Designing a nanobody against a lipoyl-binding domain

The target was a lipoyl-binding domain-containing protein from Leptospiraceae, possibly a single domain of the full protein.

Target sequence: MKPKSGIFELITPDLGDTDKIELVHWNSKLGDSVSPGQEILELVTDKACFPMESPVKGKLTQIIKEKGSIVRKGDVLGILELFESE

The binder was a nanobody of 124 residues, with this starting sequence: QVQLQESGGGLVQAGGSLKLSCTASGLNISYYNLGWFRQIARKKREFVASINYNGSTTNYLDSVKGRFIISRDDAKNTLYLQMNSLKPEDTAVYYCAAGWGFSARGSYLGYQYWGQGTQVTVSS

Numbering runs sequentially along each chain rather than by an antibody scheme. The site on the target combined strand residues, including Phe8, Leu10, Ile11, Phe50, Met52 and Glu53, with loop residues such as Pro13, Asp14, Pro36 and Pro55. Every structure and binding effect here, however believable, was computed and not measured.

The starting nanobody engaged this site mainly through CDR3, whose Trp100 lay against the target's Phe8, Leu10, Ile11, Ile40, Met52 and Pro55 and hydrogen-bonded to the Ile11 backbone. Each variant was built on and compared with the best design so far, called the incumbent. All edits were to the binder.

With L27Y/Y31I/Y113L, the modelled interface deteriorated sharply. In CDR1, Tyr31 had covered the target's Phe8, Pro55, Val56 and Leu82, whereas Leu27 and CDR3's Tyr113 only grazed the target's Pro3 and Ile11, respectively. The variant could not be placed reliably, so its new contacts were unknown. Isoleucine may have fitted the tyrosine's patch poorly, but the edits were not separated.

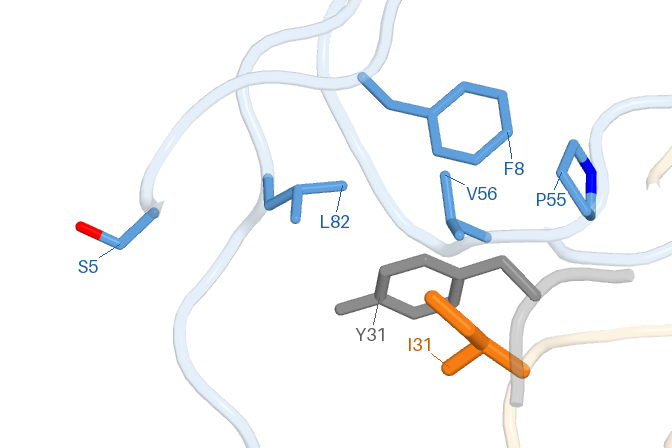
Y31I beside the target's Phe8, Pro55, Val56 and Leu82, with the old side chain gray, the new one orange and target residues blue. Only one of the repeated predictions is pictured each time, with dashes for its possible hydrogen bonds; only those that persist from model to model count as bonds in the text.

Y31A/Q112L improved the modelled interface and became the incumbent. Ala31 retained only the contact with the target's Phe8, while Leu112 in CDR3 rested on the target's Ile11 and Pro13, as glutamine had. Leucine plausibly suited those nonpolar partners better than an amide, although this pair alone could not establish which edit helped.

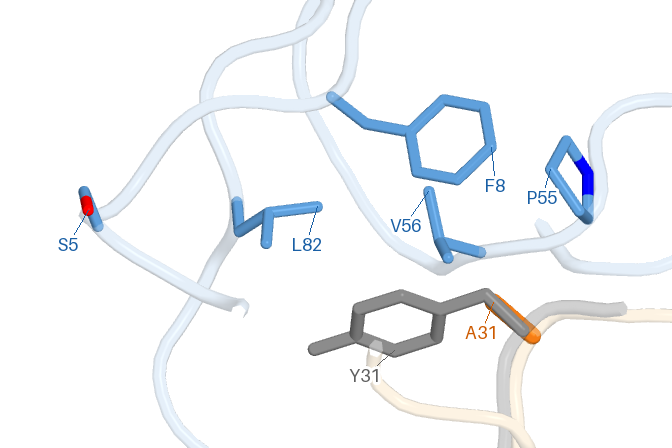
Y31A with the target's Phe8, Pro55, Val56 and Leu82.

G101S/F102W/Y111V brought a steep deterioration of the modelled interface. In CDR3, Gly101 and Tyr111 had made backbone hydrogen bonds with the target's Glu53 and Asp14, respectively, and Phe102 had leaned on its Phe50 and Met52. No dependable pose remained. Added bulk or altered backbone preferences could have disturbed the loop.

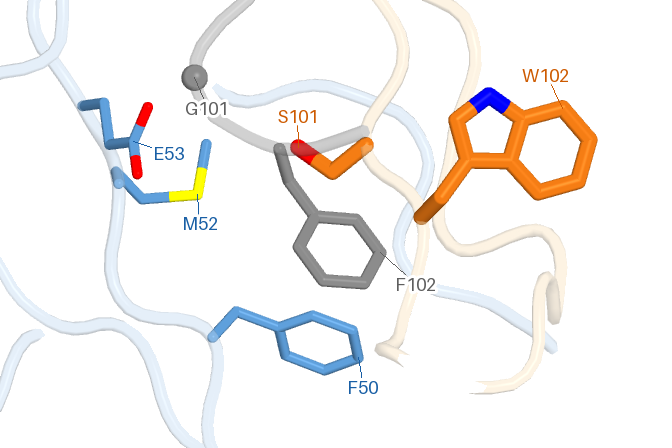
F102W and G101S, laid onto the earlier pose, near the target's Phe50, Met52 and Glu53.

The variant G26A/Y53F/L112V also made the modelled interface deteriorate greatly, leaving its placement uncertain. Gly26 in CDR1 had no lasting contact, and Tyr53 in CDR2 had touched the target's Pro36. The shorter valine might have reached the target's Ile11 and Pro13 less well than Leu112, but losing glycine's flexibility or tyrosine's hydroxyl could equally have mattered.

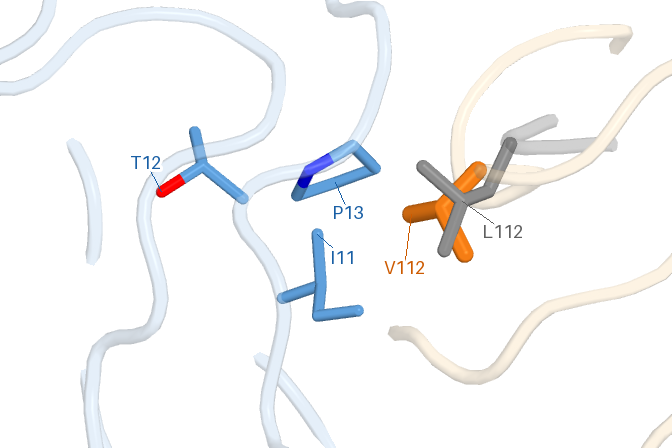
L112V beside the target's Ile11, Thr12 and Pro13.

Under Y111M alone, the modelled interface deteriorated severely and no credible pose emerged. The contacts did not explain this, since methionine could in principle make the same backbone bond to the target's Asp14. The tyrosine ring may instead have supported the shape of CDR3.

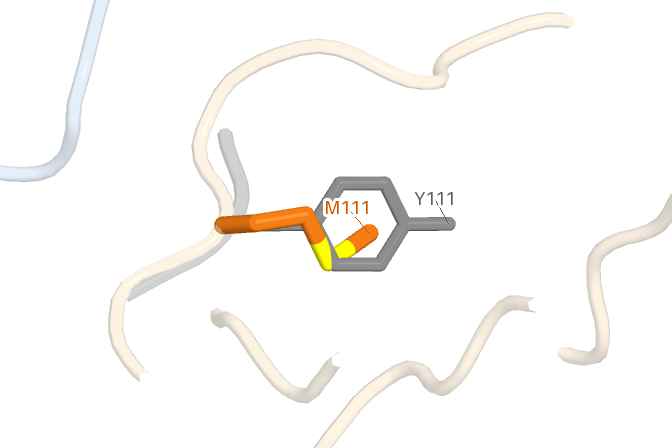
Y111M, with no target residue near enough to be drawn.

L27I/A31I/Y108F led to a large deterioration of the modelled interface, again without a reliable pose. Leu27 had made no steady contact, Ala31 had touched the target's Phe8, and Tyr108 in CDR3 had lain on its Asp14 and Gly16. Isoleucine at 31 had now appeared in both variants that altered position 27, so their effects remained entangled, and the lost hydroxyl at 108 was another candidate.

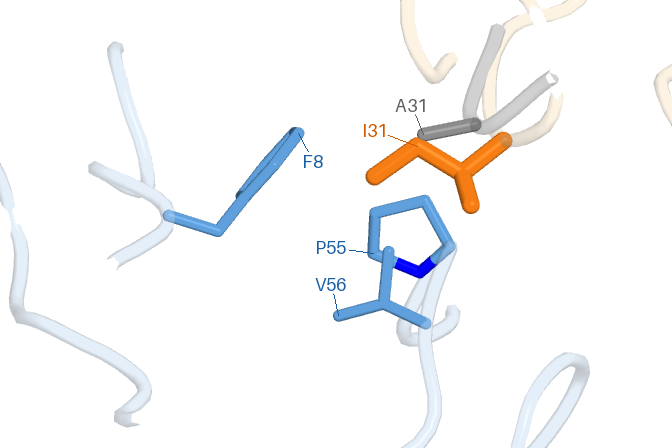
A31I, laid onto the earlier pose, near the target's Phe8, Pro55 and Val56.

With the single edit S103R, the modelled interface deteriorated drastically. Ser103 in CDR3 had no persistent partner on the target, and the arginine variant had no trustworthy pose. No lost contact accounted for the result, though this version of the binder may have accommodated a long, charged side chain poorly.

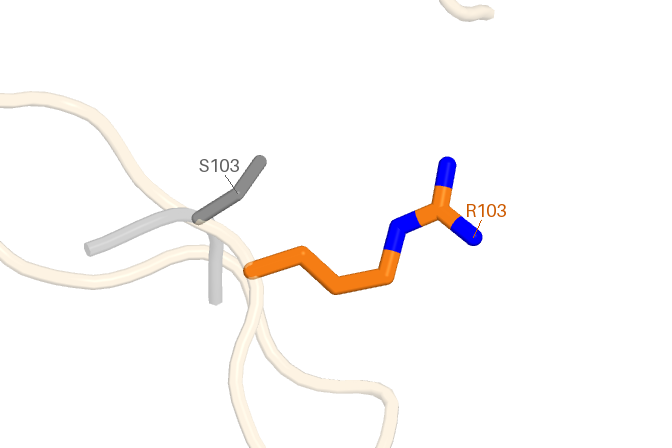
S103R, with no target residue within drawing range.

F102K/Y111G caused the modelled interface to deteriorate heavily, with no settled pose. Lysine introduced a charge where Phe102 had met the target's hydrophobic Phe50 and Met52. Glycine removed the ring at 111, where a replacement had already proved costly on its own, so the lysine could not be singled out.

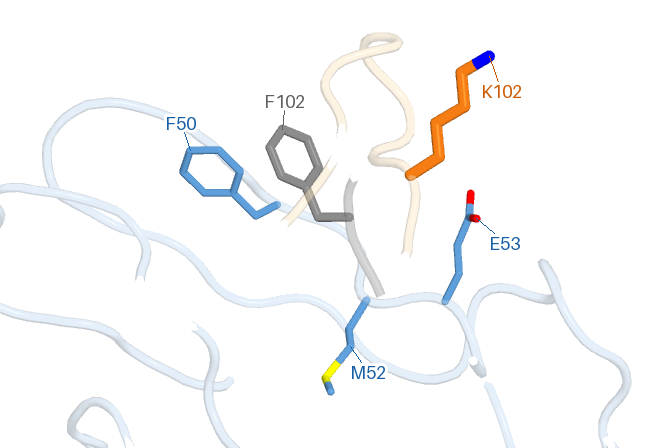
F102K near the target's Phe50, Met52 and Glu53.

For N52S/F102L/S103R the modelled interface improved, and all three edits were carried forward. Leu102 kept the contacts with the target's Phe50 and Met52, and Arg103 formed a salt bridge with its Glu53. Position 52 in CDR2 had no steady contact before or after. In this new incumbent, the binder's Ala31 and Tyr53 also touched the target's Pro55.

Because S103R alone had fared so poorly, its effect evidently depended on the accompanying edits. Perhaps the smaller leucine let arginine reach the glutamate, though an indirect effect of Ser52 was also possible.

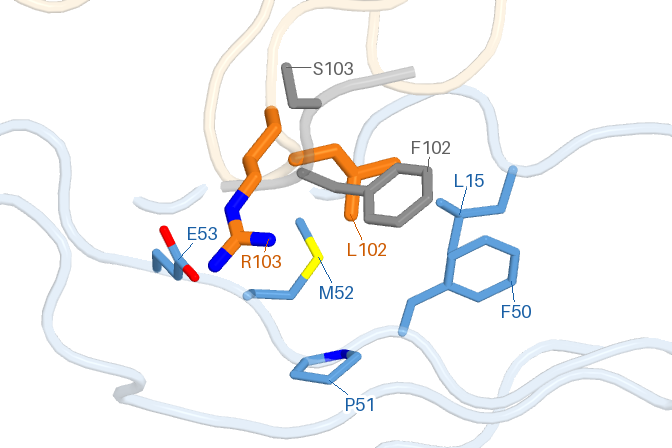
F102L and S103R with the target's Leu15, Phe50, Met52 and Glu53.

N28D/Y53R/L112Q made the modelled interface deteriorate, although a pose survived. Asp28 in CDR1 gained a contact with the target's Lys2, and Gln112 added a hydrogen bond to the Ile11 backbone while still touching Ile11 and Pro13. However, Arg53 kept only the target's Pro55, losing Pro36, and the binder's Ala31 lost Pro55. The new polar interactions apparently did not compensate for poorer nonpolar packing.

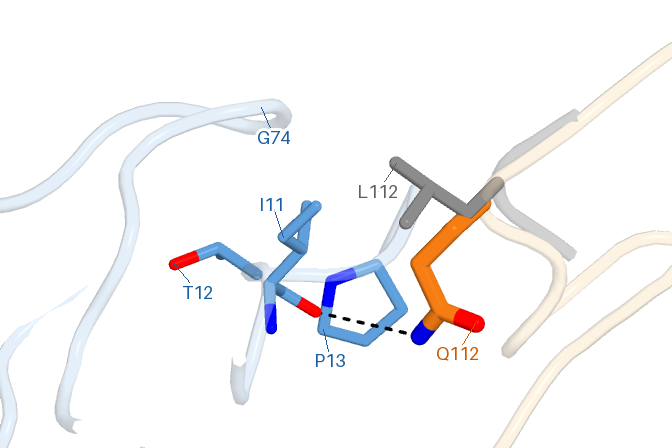
L112Q beside the target's Ile11, Thr12, Pro13 and Gly74.

The modelled interface deteriorated dramatically with Y53I/L102P/G110H, which could not be positioned with confidence. Tyr53 had lain against the target's Pro36 and Pro55, Leu102 against Phe50 and Met52, and Gly110 had bonded backbone to backbone with Asp14. Inserting proline and replacing glycine both restrict a backbone, so CDR3 may have lost its fit, while isoleucine removed a ring well suited to prolines.

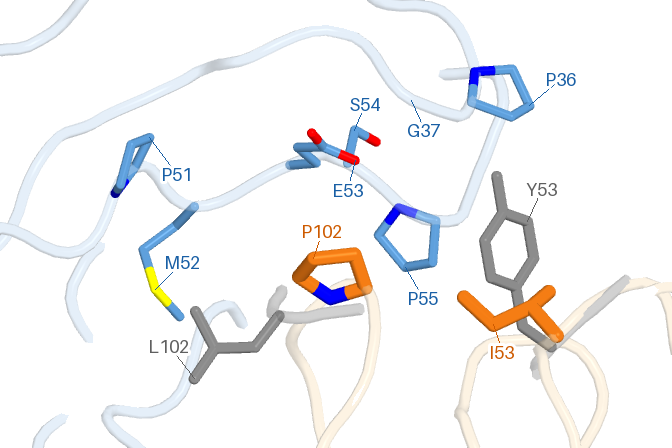
L102P and Y53I, laid onto the earlier pose, near the target's Pro36, Met52, Glu53 and Pro55.

A31S/Y32H/Y108W produced a major deterioration of the modelled interface and no convincing pose. In CDR1, Ala31 and Tyr32 had both touched the target's Phe8, and their more polar replacements probably suited it less. Tryptophan might also have been too large where Tyr108 had met the target's Asp14 and Gly16.

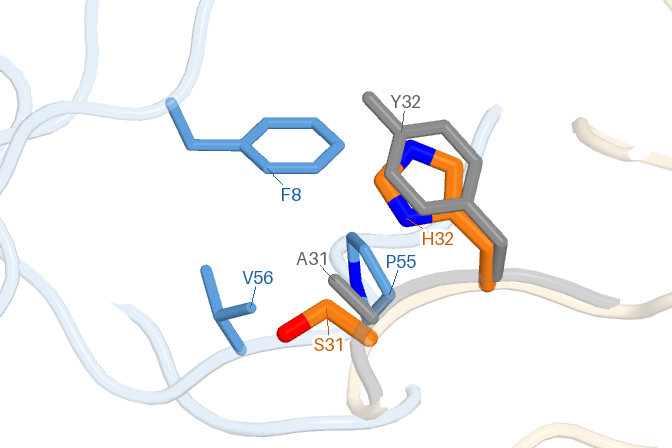
A31S and Y32H, laid onto the earlier pose, near the target's Phe8, Pro55 and Val56.

With G101I/Y111F, the modelled interface deteriorated profoundly and the pose became uncertain. Both positions had bonded through their backbones to the target, at Glu53 and Asp14 respectively. Branched isoleucine may have prevented a conformation open to glycine, and the seemingly mild loss of a hydroxyl at 111 could not be cleared either.

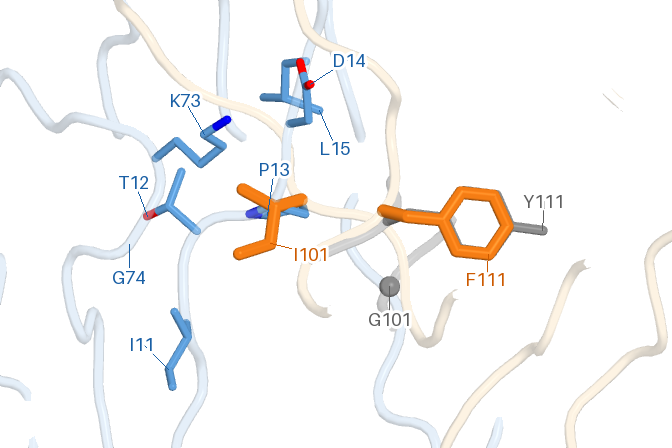
G101I and Y111F, laid onto the earlier pose, with the target's Ile11, Pro13, Asp14 and Leu15.

A31Y improved the modelled interface and gave a new incumbent. Alanine had reached the target's Phe8 and Pro55, and the restored tyrosine extended over Val56 and Leu82 as well. This isolated edit suggested that a broad ring suited the hydrophobic patch. It also implied that the earlier gain from Y31A/Q112L had come from the leucine, although the rest of the binder had since changed.

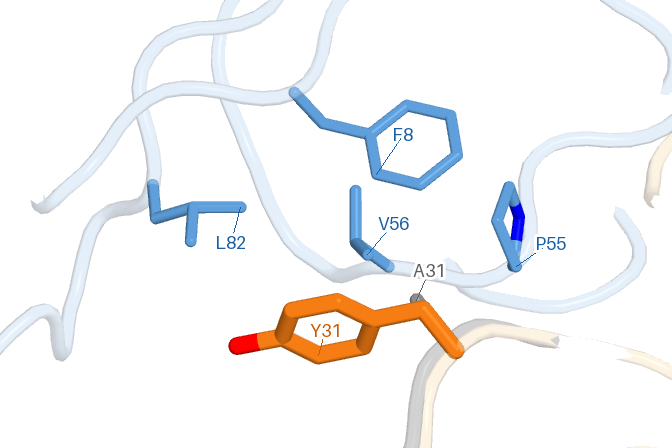
A31Y with the target's Phe8, Pro55, Val56 and Leu82.

S56G/L109I left the modelled interface essentially unchanged, and the incumbent stayed. Position 56 in CDR2 had no steady contact in either form. In CDR3, Ile109 met the target's Leu15 and Phe50 just as leucine had, suggesting that either aliphatic shape would serve.

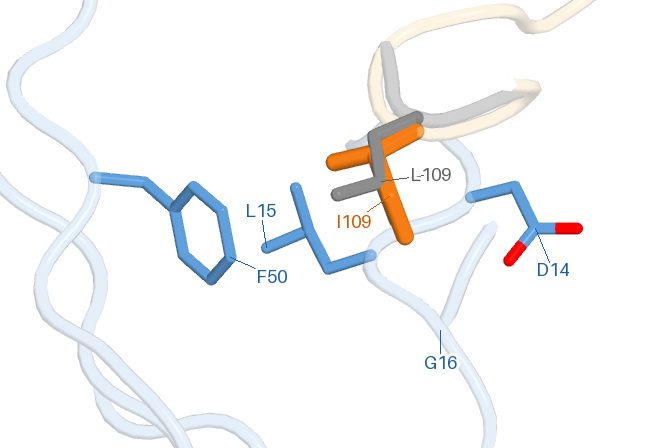
L109I near the target's Asp14, Leu15, Gly16 and Phe50.

Y32E/R103K/Y108F made the modelled interface deteriorate by a wide margin, with no reliable placement. Glutamate put a charge where Tyr32 had met the target's Phe8, and phenylalanine removed Tyr108's hydroxyl from a side chain beside the target's Asp14. Lysine kept Arg103's charge but may not have reproduced its salt bridge to the target's Glu53. Any of these could have been responsible.

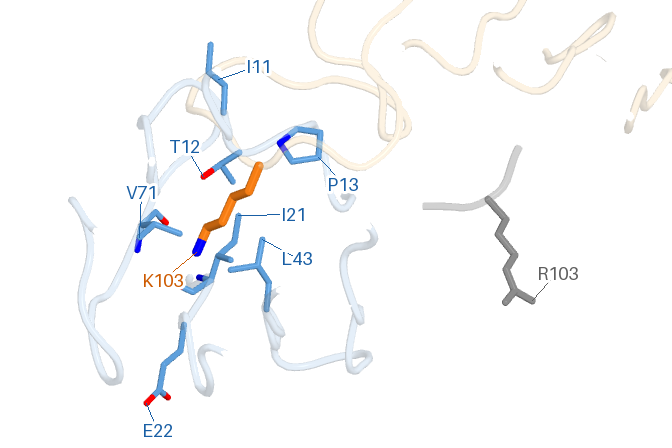
R103K, laid onto the earlier pose, with target residues including Ile11, Pro13, Ile21 and Glu22.

The best design overall was the incumbent established by A31Y. It differed from the start by N52S/F102L/S103R/Q112L, and its modelled interface was greatly improved and confidently predicted.

Its sequence was: QVQLQESGGGLVQAGGSLKLSCTASGLNISYYNLGWFRQIARKKREFVASISYNGSTTNYLDSVKGRFIISRDDAKNTLYLQMNSLKPEDTAVYYCAAGWGLRARGSYLGYLYWGQGTQVTVSS

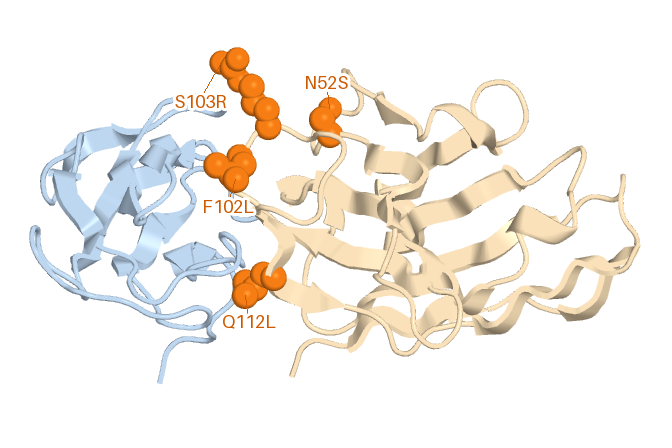
The whole final complex, with the target pale blue, the binder pale orange and side chains that differ from the start as orange spheres.

The predictions favored a binder that covered the target's hydrophobic surface, with aromatic Tyr31 and Tyr32 on Phe8, Tyr53 on Pro36 and Pro55, and the never-edited Trp100 at the centre. Aliphatic side chains served at binder position 102 against Phe50 and Met52, at 109 against Leu15 and Phe50, and at 112 against Ile11 and Pro13. Arg103 paired with the target's Glu53, but was favored only in company with Ser52 and Leu102.

They also favored keeping the binder's Gly101, Gly110 and Tyr111, which made backbone bonds to the target, and Tyr108 beside the target's Asp14. The changes to avoid were replacing those residues or putting polar side chains against the hydrophobic patches, though most of that evidence came from combined edits, and among those positions only Tyr111 was tested alone.